Scientist: An aspartate on a helix marks this site on TusB, a sulfurtransferase complex subunit from Acinetobacter.

The target is: MNNTIYLIQTSFASTASALNKVQQVFVEGDQIVIMGEALSALTSENMRSFQSYYCLNNERTLLNPDLSSAIIPLDYSVFADLVLQYKRSVSFK

The starting nanobody is: QLQLVESGGGLVQAGGSMRLSCAASRNTDSLYIGWHRQAPGKQRELVAKIYWGSTSYADSVKGRFTISRDNTKNTVYLQMNSLKVEDTAVYYCAAFLPPNVLDYWGQGTQVTVSS

Folding the sequences together gives this model.
């Protein structure tokens, strides 16, 4: 795809800011993967900007359980396939 | 690459039953798995899908077809009961990641229901 996949690997404190930056450049067909402690920083409020979010299945326990239906867990092999569909991957750390 | 292989198709009389199998080459837990069919001269249509135990069916097959998954075998099944001539089609197994950003398709298996 001629789109971007965003990898949000930020600290707890930086995650909301990273999502706001993605919102400024996000276009239809782009995707967002939330990884590591960024998962713990997600709230219903900061997730309003995008329609779909992904995470790694083995990190799902870092997510607030109330948000479990708002994110799609990926096995690592599916994550790899997903990243390969995109011309660009951009990591926020 | 994920590979999907369908089996179990063939010829069956109307009112009969048949079970299709979709063997995946690796774990598909994070994917929606579905059965689609294409009758001659028609567009491919979704018949049934399963994700984490949640199932849905096309109205034309509801109550007659059952989709199930055996994760220990990486296999998804379509049990088809009370078959009708209208169920004649090539049946395809497909796996996809919402919102349809990835899809994987099998080669198809023919189901022919004779009157």
């Amino acid at each position: 795809m001629n789109n971007t996949i965003y990898l949000i690997q930020t600290s707890f404190a930086s995650t909301a800011s990273a999502l706001n930056k993605v919102q400024q450049v996000f276009v239809e067909g782009d995707q967002i993967v939330i990884m590591g402690e960024a998962l713990s920083a997600l709230t219903s409020e900061n997730m309003r900007s995008f329609q779909s979010y992904y995470c790694l299945n083995n990190e799902r326990t870092l997510l607030n359980p109330d948000l479990s239906s708002a994110i799609i867990p990926l096995d690592y092999s599916v994550f790899a396939d997903l990243v390969l569909q995109y011309k660009r991957s951009v990591s926020f750390k | 690459q994920l590979q999907l292989v369908e089996s179990g198709g063939g010829l069956v009389q109307a009112g009969g039953s048949m079970r299709l199998s979709c063997a995946a080459s690796r774990n598909t837990d994070s994917l929606y798995i579905g059965w689609h069919r294409q009758a001659p001269g028609k567009q491919r249509e979704l018949v049934a899908k399963i994700y984490w135990g949640s199932t849905s069916y096309a109205d034309s097959v509801k109550g007659r077809f059952t989709i199930s998954r055996d994760n220990t075998k990486n296999t998804v099944y379509l049990q088809m009961n009370s078959l009708k001539v209208e169920d004649t089609a090539v049946y395809y197994c497909a796996a996809f990641l919402p919102p349809n950003v990835l899809d994987y398709w099998g080669q198809g298996t023919q189901v022919t229901v004779s009157s």

How do they meet?

Colleague: The structures are modelled, so every binding effect is a prediction rather than a measurement. Numbering is sequential along each chain. That aspartate, target D81, forms a salt bridge with binder R26 and a hydrogen bond with binder Y104. In CDR1, S30 and L31 cover target L74, D75 and V78. In CDR3, L97, P98, V101 and L102 lie across target Y54, L74, D81, L82 and Q85.

Scientist: Tell me if the binder swaps S30G/P99E/Y104W compromise binding.

Colleague: Yes, predicted binding is compromised, and no reliable pose emerges. The swaps remove hydroxyls that bond to target D81 and the D75 backbone, which may contribute.

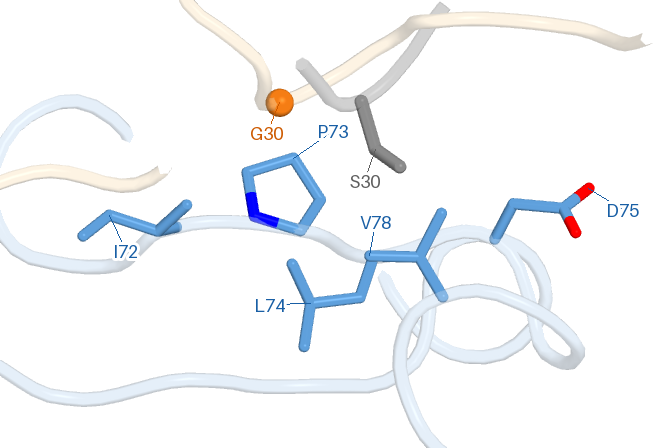
S30G is shown with the old residue gray, the new orange, and target I72, P73, L74, D75 and V78 blue. Each close-up shows one of several predicted models, with close polar atoms joined by dashes; the text goes by what most predictions agree on, which may be fewer bonds.

Scientist: Does R26N/L31Y/P98I leave binding increased, decreased or unchanged?

Colleague: Decreased, by prediction, with the placement uncertain. Asparagine cannot keep the salt bridge to target D81, and tyrosine may crowd target V78.

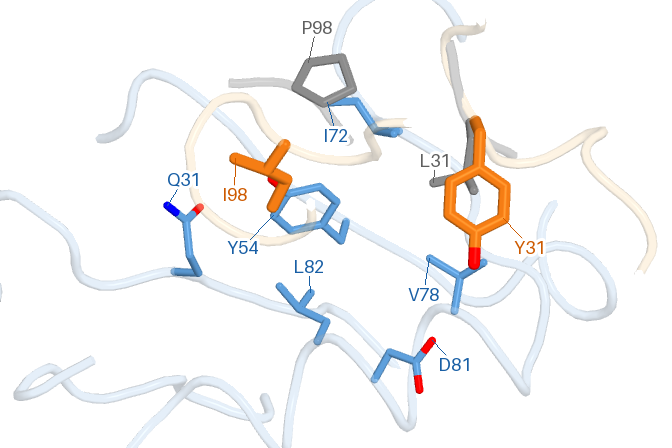
P98I and L31Y are laid onto the earlier pose near target Y54, I72 and V78.

Scientist: Is L31Y/W52F/L102I likely to gain or lose affinity?

Colleague: It is predicted to lose affinity. No pose is dependable, but reshaping both leucines could disturb their fit against target V78, D81, L82 and Q85.

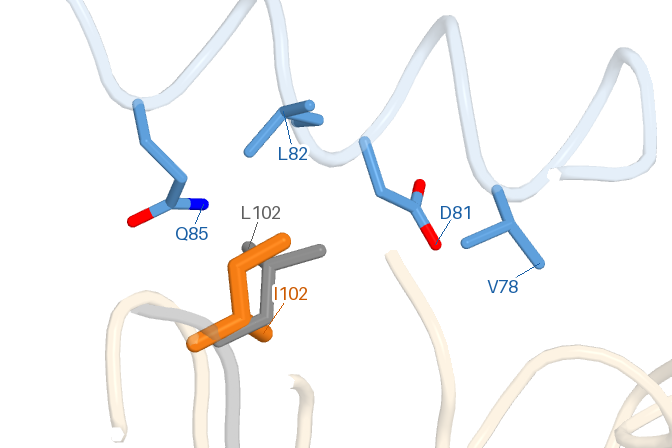
L102I appears beside target V78, D81, L82 and Q85.

Scientist: Would you keep R26Y/P99G or drop it?

Colleague: Keep it; predicted binding improves, making this the parent sequence. Binder Y26 still rests on target S77 and trades the D81 salt bridge for a hydrogen bond. Where proline only grazes the target, G99 makes backbone hydrogen bonds to target Q31 and Y54, perhaps through added flexibility. The backbone of binder framework residue L2 also bonds to D81.

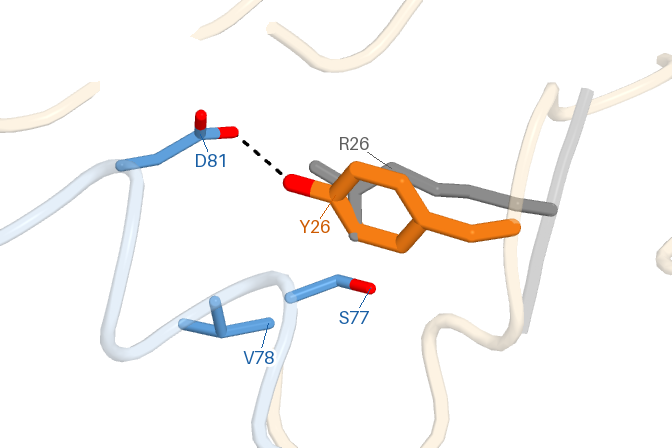
R26Y appears beside target S77, V78 and D81.

Scientist: Would W52Y/G99D bind weaker than that parent sequence, or stronger?

Colleague: Much weaker, the prediction says, with no trustworthy pose. W52 in CDR2 only brushes the target, so disturbing the backbone bonds of binder G99 is one possible cause.

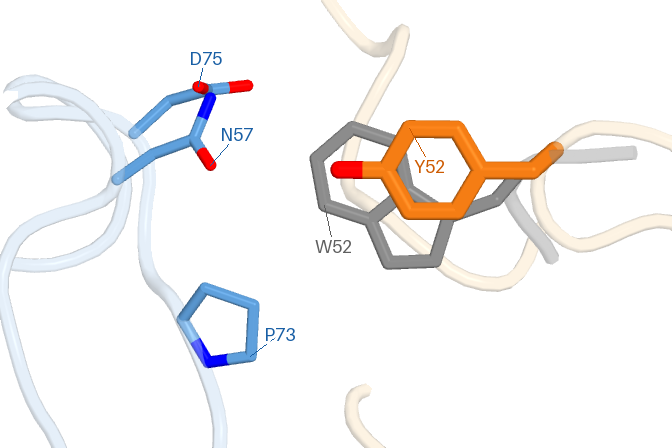
W52Y is laid onto the earlier pose near target N57, P73 and D75.

Scientist: Tell me if D29G/S30T/G99D compromises binding.

Colleague: Yes, severely, in the model. Binder S30 and G99 both supply hydrogen bonds in the parent sequence, but their replacements cannot be placed reliably.

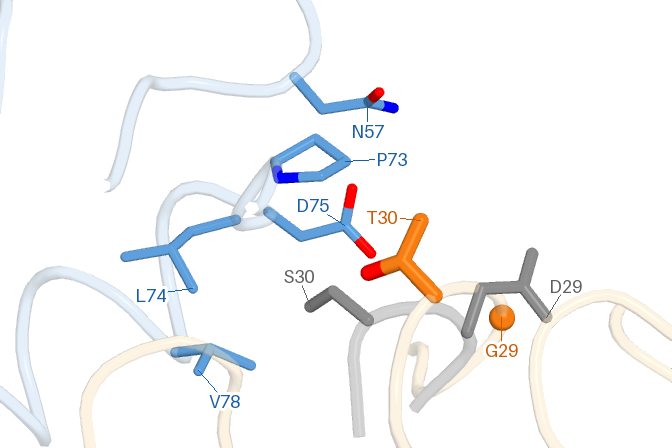
S30T and D29G are overlaid on the earlier pose near target P73, L74 and D75.

Scientist: How would you classify the effect of N27K/G99D?

Colleague: Predicted binding is sharply decreased. Binder N27 skims target D75, so lysine might seem attractive there, but no credible pose supports that pairing.

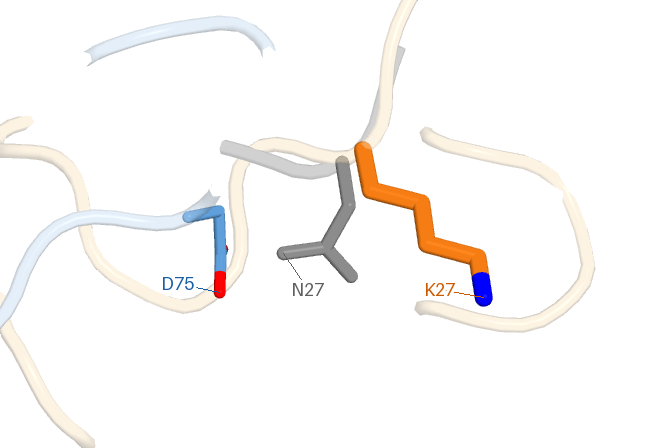
N27K is overlaid on the earlier pose near target D75.

Scientist: Assess whether Y26R/P98A/G99P gains or loses affinity.

Colleague: It is expected to lose a great deal, and its pose is unresolved. It undoes both retained swaps and removes the proline resting on target I72.

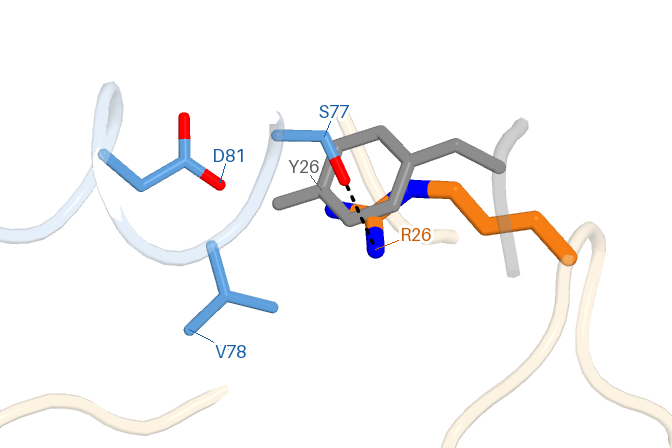
Y26R appears beside target S77, V78 and D81.

Scientist: Keep or drop S30T/G99D?

Colleague: Drop it; predicted binding suffers badly, as it does with D29G included. Without a settled pose, the fate of the bonds to target Q31, Y54 and D75 is unknown.

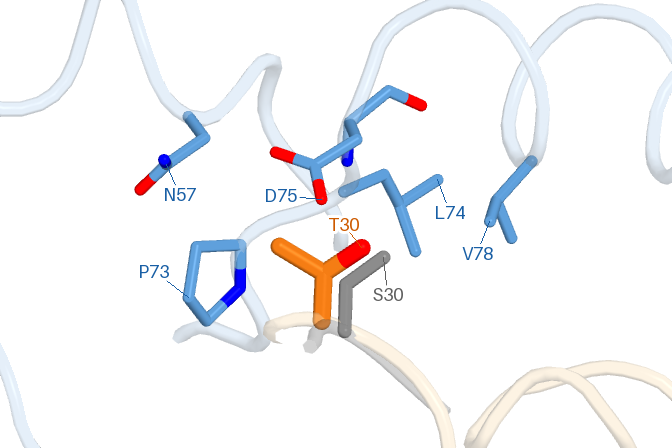
S30T is laid onto the earlier pose near target N57, P73, L74 and D75.

Scientist: Would Y26R/W52R/N100G bind weaker or stronger?

Colleague: Weaker, by prediction. Binder R26 regains its salt bridge, but R52 sits near target R60, where the positive charges probably repel. Binder N100's hydrogen bond to target Y86 disappears, as do the backbone bonds from binder L2 and P98.

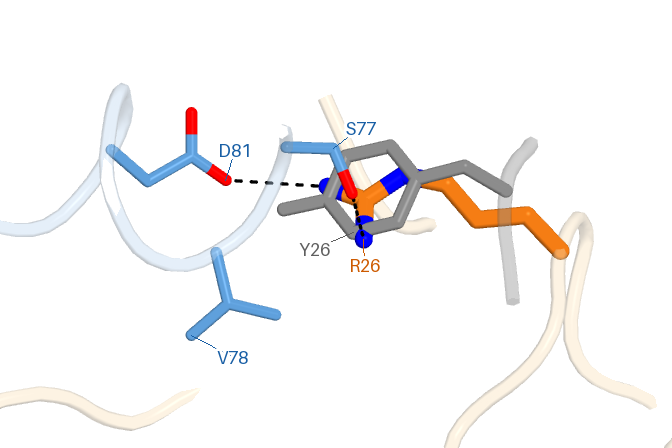
Y26R is shown with target S77, V78 and D81.

Scientist: Does Y26N/W52L/L97Y compromise binding?

Colleague: Yes, the computed loss is large, and the binder's position is unclear. Asparagine offers target S77 less surface, while tyrosine may fit poorly where leucine meets target Y54 and L82.

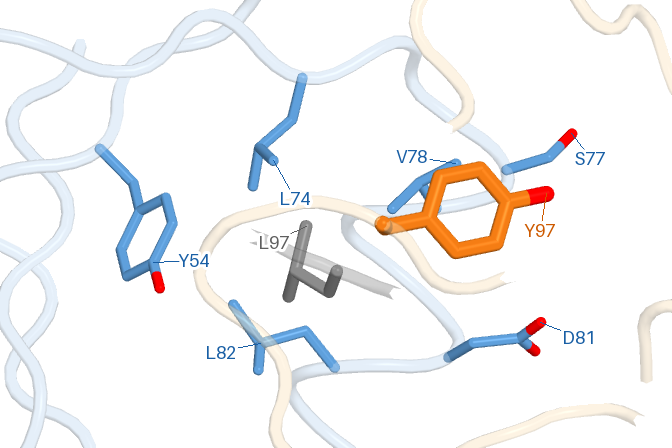
L97Y is overlaid on the earlier pose near target Y54, L74 and L82.

Scientist: Classify the effect of Y26K/N27K/L31F.

Colleague: Greatly decreased binding is predicted, without a convincing pose. Losing the ring against target S77 or adding bulk against target V78 could be responsible.

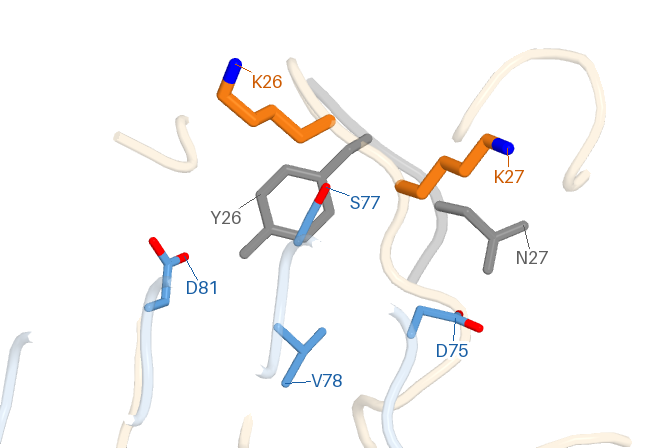
Y26K and N27K are laid onto the earlier pose near target D75, S77 and D81.

Scientist: Is N27K/W52Y likely to gain or lose affinity?

Colleague: Likely to lose it, according to the model. Binder K27 now lies against target D75, which gains hydrogen bonds from binder D29 and S30, while Y52 stays peripheral. However, binder P98 loses its bond to target Y54, and V101 leaves target M1. Those CDR3 losses may outweigh the CDR1 gains.

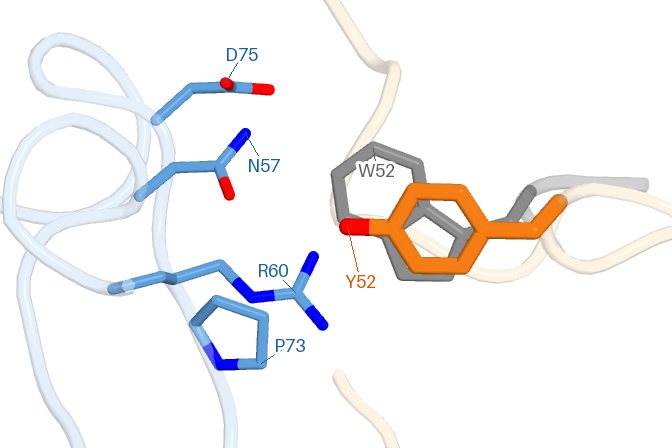
W52Y appears beside target N57, R60, P73 and D75.

Scientist: Would you keep S30T/F96W/G99D or drop it?

Colleague: Keep it; computed binding improves, and it becomes the parent sequence. Binder T30, with its extra methyl, retains serine's contacts and adds packing against target N57, P73 and D75. Binder D99 exchanges glycine's backbone bonds for a hydrogen bond to target Y54 and packing on Y54 and I72. Meanwhile, binder L97 leaves target Y54 and L82, and P98 loses its Y54 bond.

Since S30T/G99D alone fares so badly, F96W makes the difference in this combination. Neither ring steadily touches the target, so direct contacts don't explain it. Tryptophan may support the shape of CDR3.

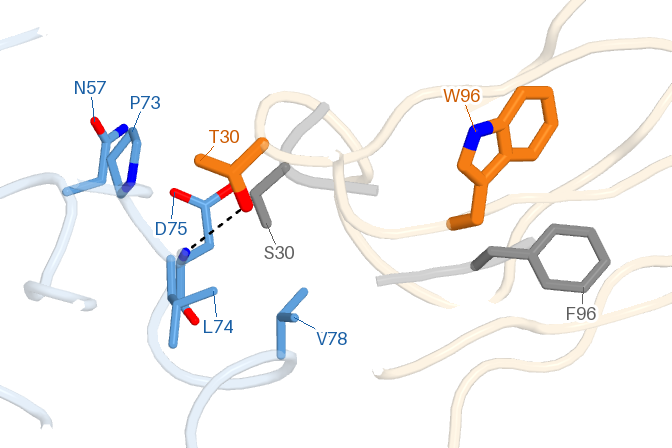
S30T and F96W are shown with target N57, P73, L74 and D75.

Scientist: Would Y26S/N27R/T30V bind weaker than this parent sequence, or stronger?

Colleague: Far weaker is the prediction, with no dependable pose. Valine resembles threonine but lacks the hydroxyl that bonds to target D75's backbone, and serine probably cannot match tyrosine's reach to target D81.

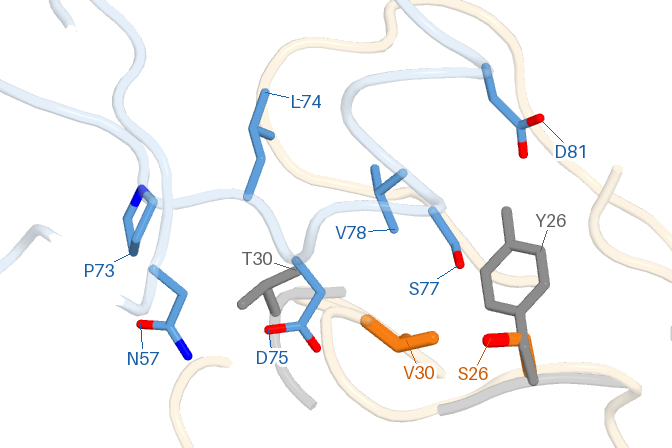
T30V and Y26S are overlaid on the earlier pose near target L74, D75, S77 and D81.

Scientist: Tell me if Y26R/D29E/D99P compromises binding.

Colleague: Yes, modelled binding falls. The salt bridge to target D81 returns, and binder L97 and P98 recover contacts. But proline gives up D99's hydrogen bond and packing around target Y54 and I72, which may cost more.

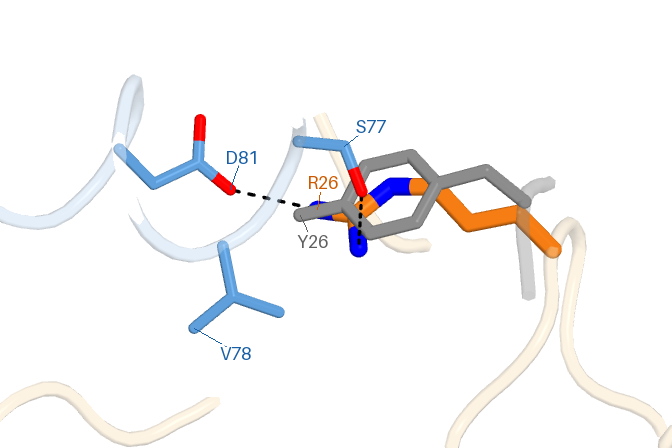
Y26R is drawn with target S77, V78 and D81.

Scientist: Is binding increased, decreased or unchanged with D29G/I33V/S56N?

Colleague: Increased, by prediction, so these swaps carry forward. Binder D29 sits close to target D75, and glycine plausibly relieves that repulsion. Binder positions 33 and 56 make no lasting target contact before or after, though this round cannot exclude their contribution. Binder Y104 loses packing on target D81 but retains its hydrogen bond.

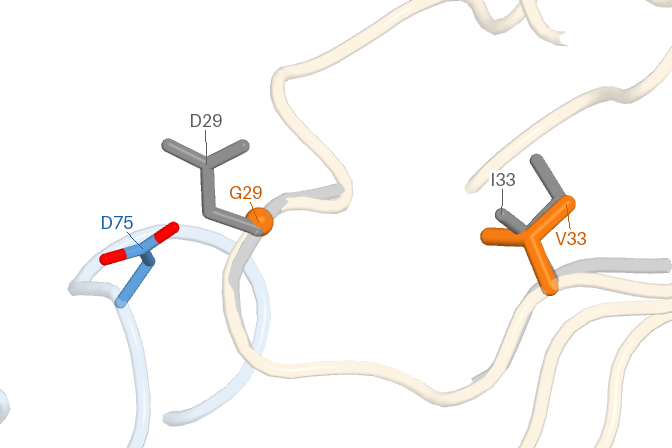
D29G and I33V are shown with target D75.

Scientist: Which design is best overall?

Colleague: That last one, R26Y/D29G/S30T/I33V/S56N/F96W/P99D relative to the start. It has a confidently modelled interface and is predicted to bind far better than the starting nanobody.

Its sequence is: QLQLVESGGGLVQAGGSMRLSCAASYNTGTLYVGWHRQAPGKQRELVAKIYWGSTNYADSVKGRFTISRDNTKNTVYLQMNSLKVEDTAVYYCAAWLPDNVLDYWGQGTQVTVSS

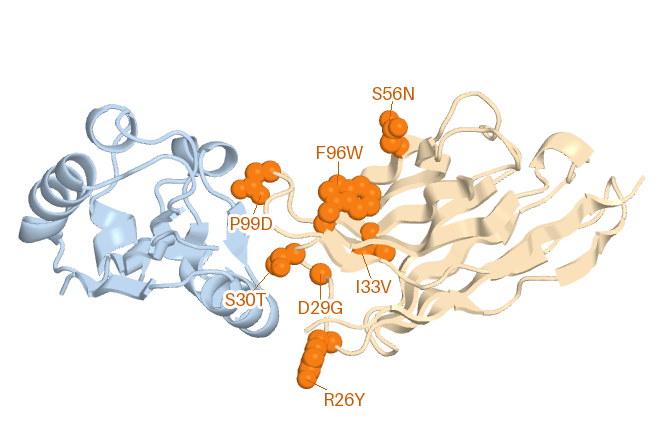
The final complex shows the target pale blue and the binder pale orange, with side chains that differ from the start as orange spheres.

Scientist: So what does this target want from a binder?

Colleague: The predictions favor neutral hydrogen-bond partners for target D81, here binder Y104 and the L2 backbone, with tyrosine at binder position 26 against target S77. Binder position 30 suits a small hydroxyl side chain that reaches target D75's backbone. Binder leucines 31, 97 and 102 cover target V78, L74 and L82, respectively, and binder P98 covers target I72. At binder position 99, glycine or aspartate can engage target Y54, but aspartate is favored only alongside W96.

The predictions lean against aromatic rings at binder positions 31 and 97, acidic residues beside target D75, and basic ones beside target R60. Those cautions are inferences, because each comes from swaps made together with others.